Mutating a minibinder against a Ruminococcus leucine-rich repeat protein

A tryptophan in a strand near the C-terminus was the landmark of this site, offering a broad aromatic surface to a binder. The target was a leucine-rich repeat domain-containing protein from Ruminococcus bicirculans, possibly just one domain of it, and the binder was an 80-residue miniprotein. All structures and binding effects here were computed, not measured.

Target sequence: MNSIFIYKKINGEVIITGLQEGVAETAIEIPETIENMPVVEIGPKAFEFSTITDIKIGINIRKIEKEAFAHCRKLNSVTWNCKCNAIPDKCFYRCTELKKFDFTAIKRVGQYAFGESGLQEVYIPQNIEMIGDGAFNICSELHSVTWN

Starting binder: MKRKLKISYKKEFESLSEDPEIALKQLKIIAMIYAAAFGGDEEVEELLEELNNLKVKSREEVQKLAEKLKKIVEELDKKQ

Predicted starting complex, target first:
């Protein structure tokens, strides 16, 4: 197996469930396909407690599950390339180095999605439909929230 | 221009930290979100200024401001 990911194959589609042990890479790109099947989902807690610094979400991802990047304490760069418009509950909970996030494509922000994160400024786009309880709770560096 | 959105704050008010500095930060965040979402509302903007200028950080003082903010956000939620 040459993939750095742990994943499941279901009905011709791939669900990422984690990283293999011993992966040295910290800048991670979730690919469009694995084994010629589209990568369509990031499972619950898939990267929980990972040491990743950068994540690029693959274009075919349509669902990201709760706590997918919870406790990624070194994560500082997220590229949200997919059409998924919801950040699930606790998705970036305790991502203490995550100083910014581009909400342009987002309609829903889950409960504690950025709780205890390192966000410094938040720009809320006009298309936001929901901000869940505690979405920015205890973001100790957060000093500005503006409406775009 | 306000859009039709849901902002949920109930659990955050129920779980304010016993540490007055952390609790104050929690309230500031709620206030900033509502000020941005409901731009031009004088009550929330005045309360955010009061939170920003609080010099004495007893938990009791923070709790008084928490109850004040809760009433304001409940009224603003009726406009959603």
């Amino acid at each position: 197996m040459n993939s750095i990911f742990i994943y499941k194959k279901i009905n011709g589609e791939v669900i990422i469930t984690g990283l293999q042990e011993g992966v040295a890479e910290t800048a991670i790109e979730i690919p469009e396909t694995i084994e010629n099947m589209p990568v369509v989902e990031i499972g619950p807690k898939a990267f929980e407690f990972s040491t990743i610094t950068d994540i690029k979400i693959g274009i075919n991802i349509r669902k990201i599950e709760k706590e997918a990047f919870a406790h990624c304490r070194k994560l500082n760069s997220v590229t949200w390339n997919c059409k998924c418009n919801a950040i699930p509950d606790k998705c970036f909970y305790r991502c203490t180095e995550l100083k910014k996030f581009d909400f342009t494509a987002i309609k829903r922000v889950g409960q504690y999605a950025f709780g205890e994160s390192g966000l410094q400024e938040v720009y809320i786009p006009q298309n936001i439909e929901m901000i869940g309880d505690g979405a920015f709770n205890i973001c100790s560096e957060l000093h500005s929230v503006t409406w775009n | 221009m306000k859009r039709k959105l849901k902002i949920s704050y109930k659990k955050e008010f129920e779980s304010l930290s016993e540490d007055p500095e952390i609790a104050l930060k929690q309230l500031k965040i709620i206030a900033m979100i509502y000020a941005a979402a409901f731009g031009g509302d004088e009550e929330v903007e005045e309360l955010l200024e009061e939170l920003n200028n609080l010099k004495v950080k007893s938990r009791e003082e923070v709790q008084k401001l928490a109850e004040k903010l809760k009433k304001i956000v409940e009224e603003l939620d009726k406009k959603q």

Below, residues numbered above 100 belong to the target, including that tryptophan, W147, and the rest to the binder. Initially, a binder loop paired its backbone with E129 and I131, the start of the first helix met D133, and the second helix ran from N137 and I138 to W147. Each trial was made on the best design so far, the incumbent, and its mutations were kept only if it ranked higher.

Trial 1, S to Y at position 8, was predicted to improve binding and gave a new incumbent. This loop residue kept its backbone hydrogen bond with I131 and its contacts with G132 and D133, while the ring also reached M130. Elsewhere, I29 picked up I138. Covering more target surface may have supplied the benefit.

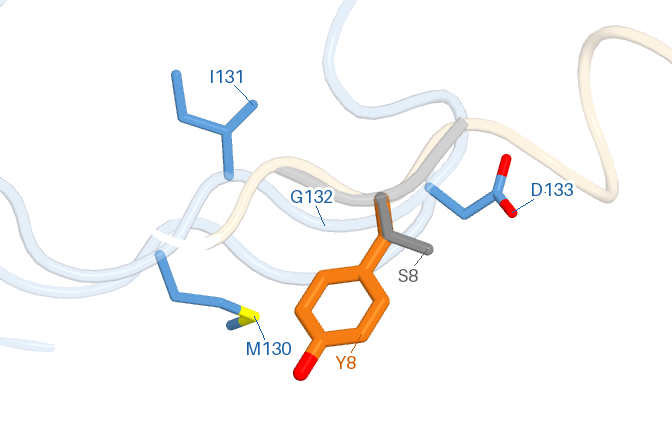
S to Y at position 8 beside M130, I131, G132 and D133, with the old side chain gray, the new one orange and target residues blue. Dashes in these pictures mark polar contacts in a single prediction; the description keeps to bonds found in a majority of the models.

In trial 2, I to F at position 29 ranked far lower. From the second helix, isoleucine had touched F136, I138, C139 and L142. Phenylalanine retained only F136 and L142, and nearby M32 lost L142, suggesting that the rigid ring fitted this hydrophobic patch poorly.

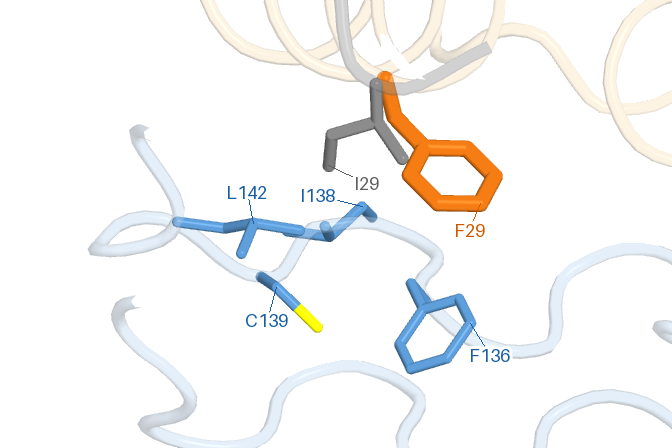
I to F at position 29, with target residues F136, I138, C139 and L142.

Trial 3 changed I to L at position 7 and was predicted to impair binding. Both isomers rested against I131, so the contacts did not explain the loss. Isoleucine's beta branching may have better suited an extended loop.

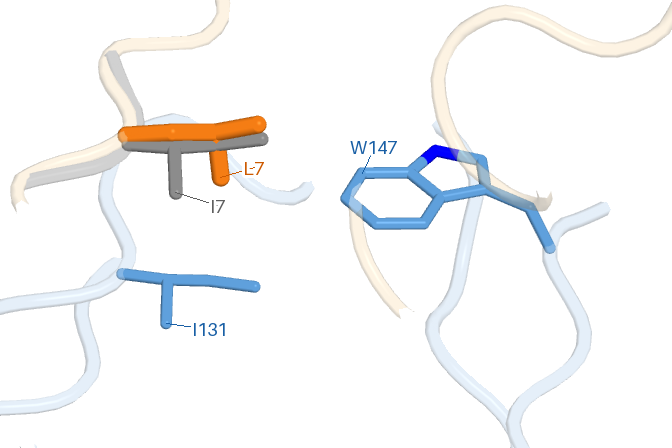
I to L at position 7, with I131 and W147.

Y to L at position 9, in trial 4, was expected to reduce affinity. Either side chain only grazed D133 from the loop, leaving no clear cause at the interface.

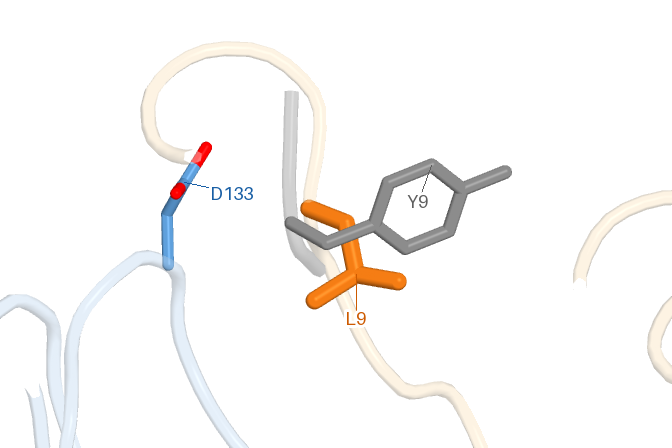
Y to L at position 9, with D133.

Trial 5, R to H at position 3, left the ranking about unchanged. Arginine had leaned on W147, whereas histidine touched N127 and hydrogen-bonded to the backbone of Q126 and I128. The loop apparently traded contacts of similar worth, and R3 stayed.

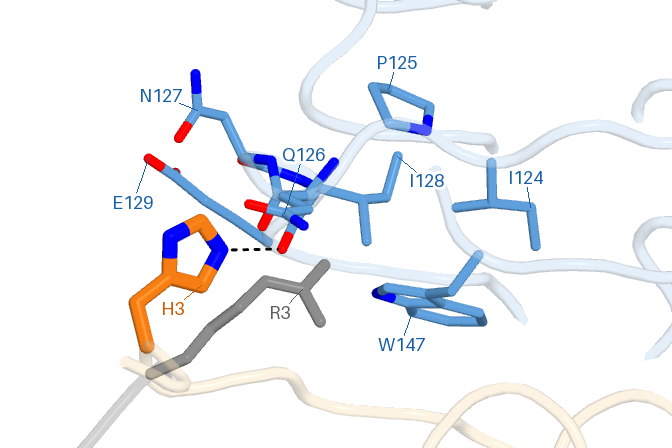
R to H at position 3, with Q126, N127, I128 and W147.

With Q to W at position 26, trial 6 ranked far lower. Glutamine in the second helix had hydrogen-bonded to N137 and lain against I138. The mutant could not be placed reliably on the target, so its contacts were unknown. A bulky indole was probably a poor substitute for that amide.

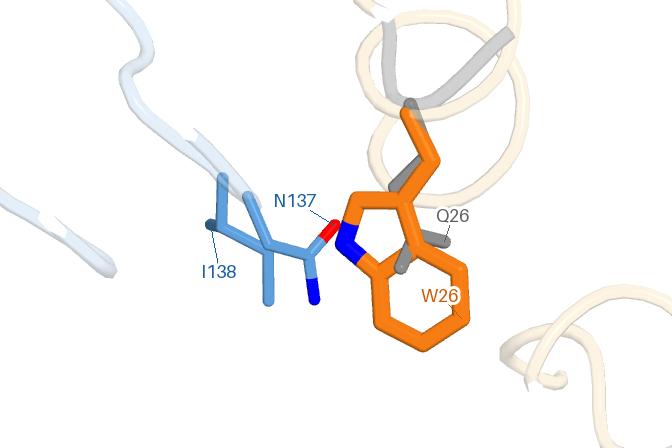
Q to W at position 26, with N137 and I138.

Trial 7 combined L to M at position 5 with A to V at position 37 and was predicted to be harmless, without a gain. In the loop, methionine kept I128, E129 and W147 but exchanged M130 for I131. On the second helix, valine met W147 as alanine had, and elsewhere K11 gained contact with Q111. Both mutations preserved nonpolar cover around the tryptophan, and neither was kept.

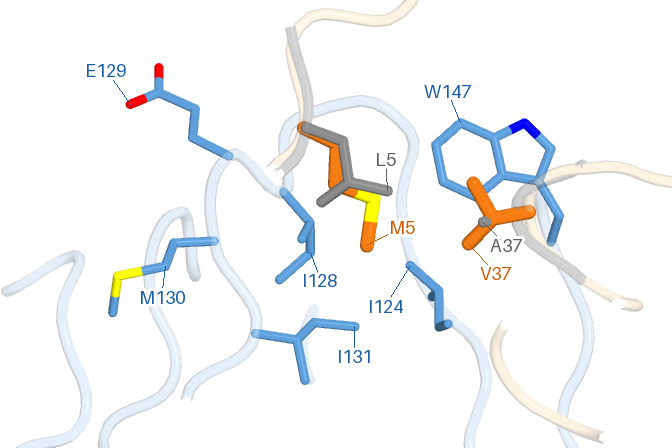
L to M at position 5 and A to V at position 37, with I128, E129, M130, I131 and W147.

Trial 8, Y to W at position 8, was predicted to diminish binding. Tryptophan touched the same M130, G132 and D133 and kept the backbone bond to I131. The larger ring found no new partner, though the contacts did not show why it did worse.

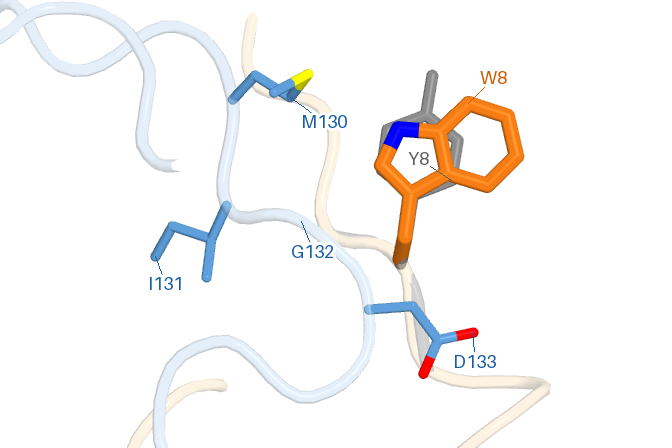
Y to W at position 8, with M130 through D133.

In trial 9, K to F at position 11 was predicted to be very harmful. Lysine, early in the first helix, had hydrogen-bonded to Q111 and, through its backbone, to D133. Phenylalanine lay against Y112 and D133 with neither bond, and I29 lost I138. Accommodating the ring may have shifted the helix.

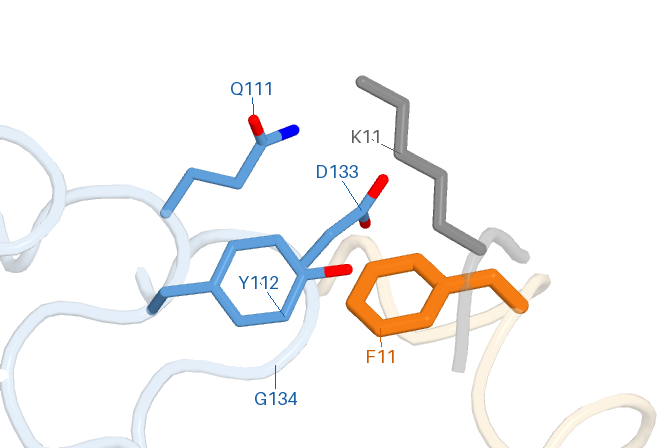
K to F at position 11, with Q111, Y112, D133 and G134.

Y to E at position 8 ranked about level with the incumbent in trial 10. Glutamate kept the I131 backbone pairing and added a hydrogen bond to the backbone of D133, but gave up M130, while I29 lost I138. The contacts gained with tyrosine were therefore dispensable, perhaps because the new bond compensated. Y8 remained.

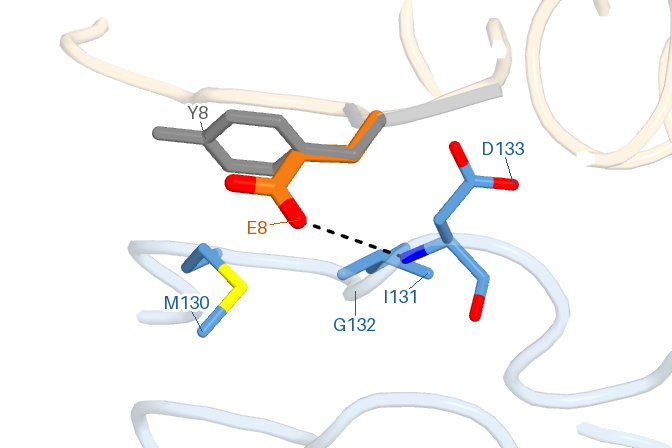
Y to E at position 8, with M130 through D133.

Trial 11 paired I to F at position 7 with Y to K at position 9 and ranked far lower. The original residues had touched I131 and brushed D133, respectively, but the mutant gave no trustworthy model of the complex. The loop may have been disturbed, although neither mutation could be blamed alone.

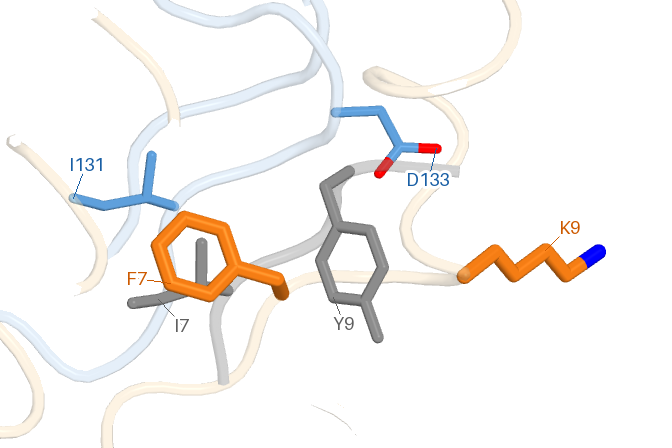
I to F at position 7 and Y to K at position 9, with I131 and D133.

Trial 12, Q to R at position 26, was expected to reduce affinity sharply. Where glutamine had engaged N137 and I138, arginine left the binding arrangement uncertain. Being polar was evidently not enough, and its length or charge may have been unsuitable.

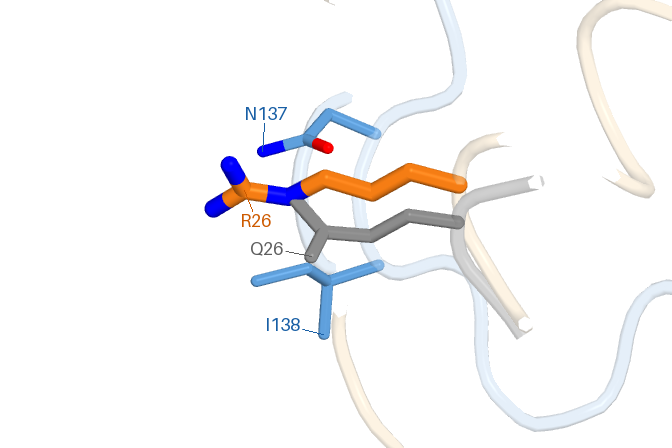
Q to R at position 26, with N137 and I138.

Together, K to E at position 10 and K to Q at position 11 were predicted to be neutral in trial 13. The hydrogen bond to Q111 disappeared, but both residues kept their backbone bonds to D133. This suggested that the main chain mattered more here than the lysine charges. Neither mutation was retained.

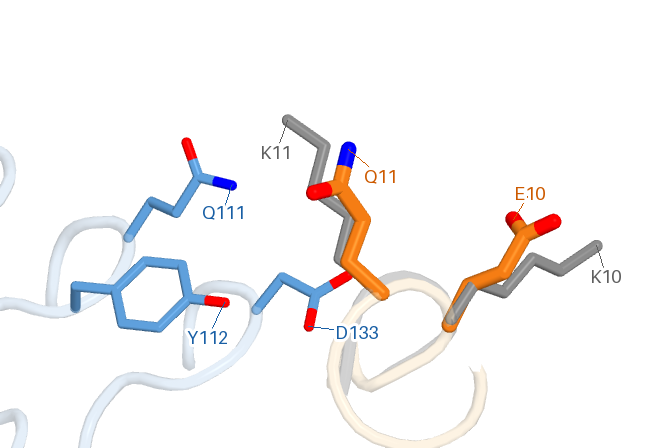
K to E at position 10 and K to Q at position 11, with Q111, Y112 and D133.

Trial 14, I to V at position 22, made little difference to the ranking. The shorter side chain still reached I138 from the second helix, so the extra carbon seemed unimportant. I22 stayed.

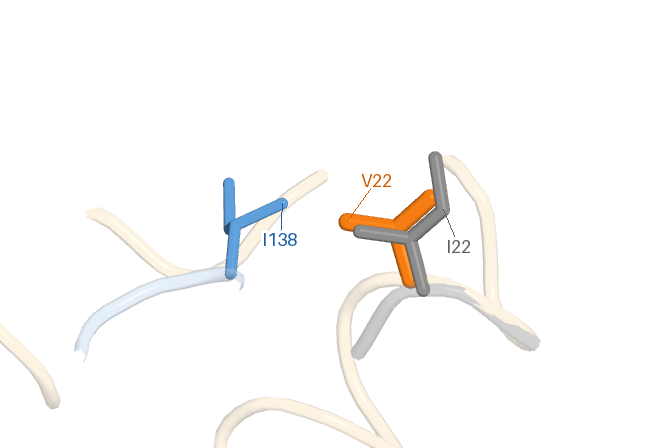
I to V at position 22, with I138.

In trial 15, L to V at position 5 and K to N at position 25 were predicted to boost binding, and both entered the incumbent. Valine preserved leucine's contacts with I128, E129, M130 and W147. On the second helix, lysine had only skimmed S140, while asparagine lightly brushed I138, C139 and S140. These small differences did not explain the gain or show which mutation supplied it.

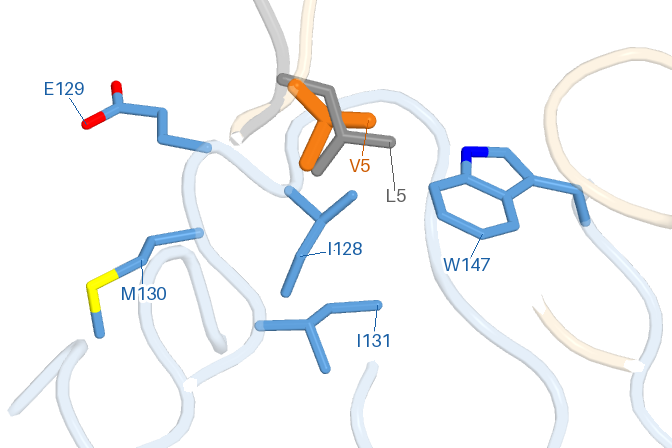
L to V at position 5, with I128, E129, M130 and W147.

Trial 16, E to V at position 12, was expected to enhance affinity and was carried forward. Glutamate in the first helix had placed a negative charge near D133. Valine kept the backbone bond to D133 and the contact with N137, but lost G134, including a hydrogen bond to its backbone. Relief of charge repulsion plausibly outweighed that loss.

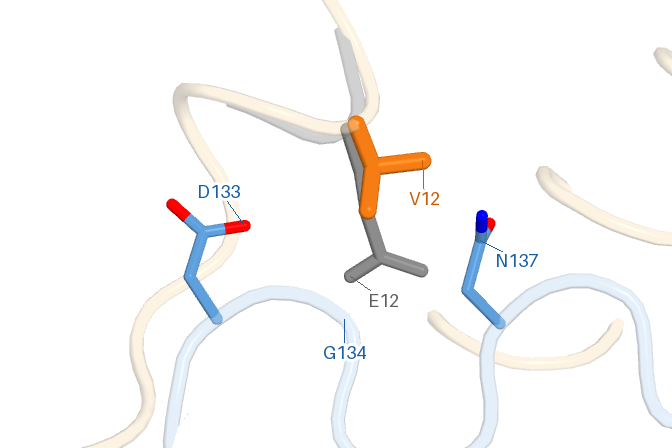
E to V at position 12, with D133, G134 and N137.

Q to H at position 26, in trial 17, was predicted to impair binding severely. Histidine still touched I138 but lacked the hydrogen bond to N137. V12 also lost N137, and K11 no longer rested against Q111. As with tryptophan and arginine, the likely problem was a failure to reproduce glutamine's reach and hydrogen-bonding geometry.

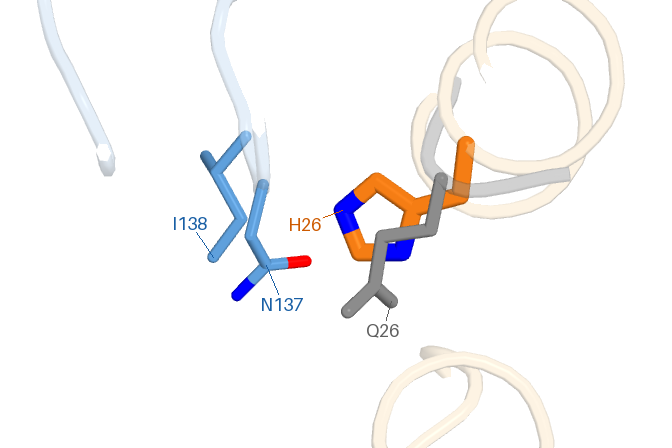
Q to H at position 26, with N137 and I138.

Trial 18, K to G at position 11, was predicted to be harmless but brought no gain, so K11 stayed. Glycine shed the Q111 interactions and kept only the backbone bond to D133. Lysine, glutamine and glycine all made that bond and phenylalanine did not, which pointed to it as the important feature.

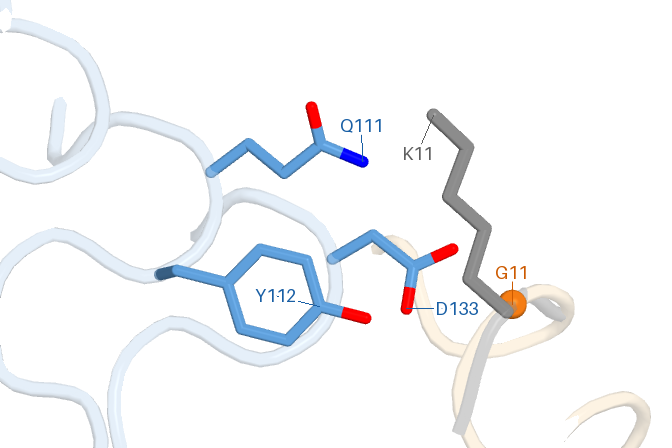
K to G at position 11, with Q111, Y112 and D133.

The best design overall came from trial 16 and carried V5, Y8, V12 and N25. It ranked far higher than the start, and its interface was predicted with confidence.

Final binder: MKRKVKIYYKKVFESLSEDPEIALNQLKIIAMIYAAAFGGDEEVEELLEELNNLKVKSREEVQKLAEKLKKIVEELDKKQ

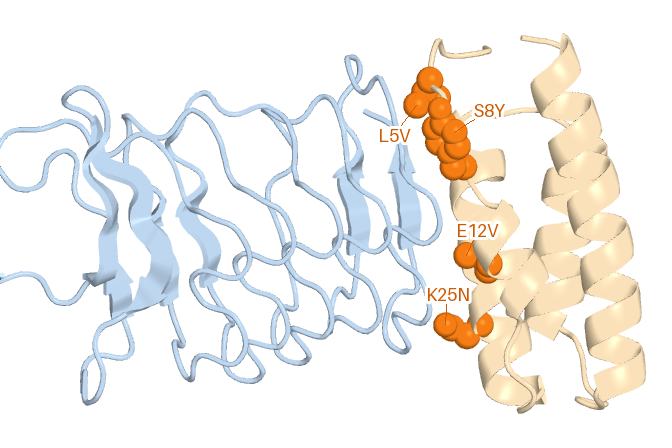
The whole final complex, with the target pale blue, the binder pale orange and side chains that differ from the start as orange spheres.

The predictions favored a binder anchored by backbone hydrogen bonds, from positions 6 and 8 to E129 and I131, and from positions 10 to 12 to D133. Around those bonds they preferred isoleucine at 7, tyrosine at 9, tyrosine or glutamate at 8, and uncharged valine over glutamate at 12. On the second helix they favored glutamine at 26 for N137 and isoleucine at 29 for the patch around F136 and L142. Nonpolar residues at 5, 32, 33, 36 and 37 covered W147 and its neighbors, although 32, 33 and 36 were never varied, and valine at 5 was tested only alongside asparagine at 25.

Positions 3, 10 and 22 tolerated the changes tried. The predictions argued against leucine at 7 or 9 and tryptophan at 8, and most strongly against phenylalanine at 11 or 29, the combination of F7 and K9, and every replacement tested for Q26.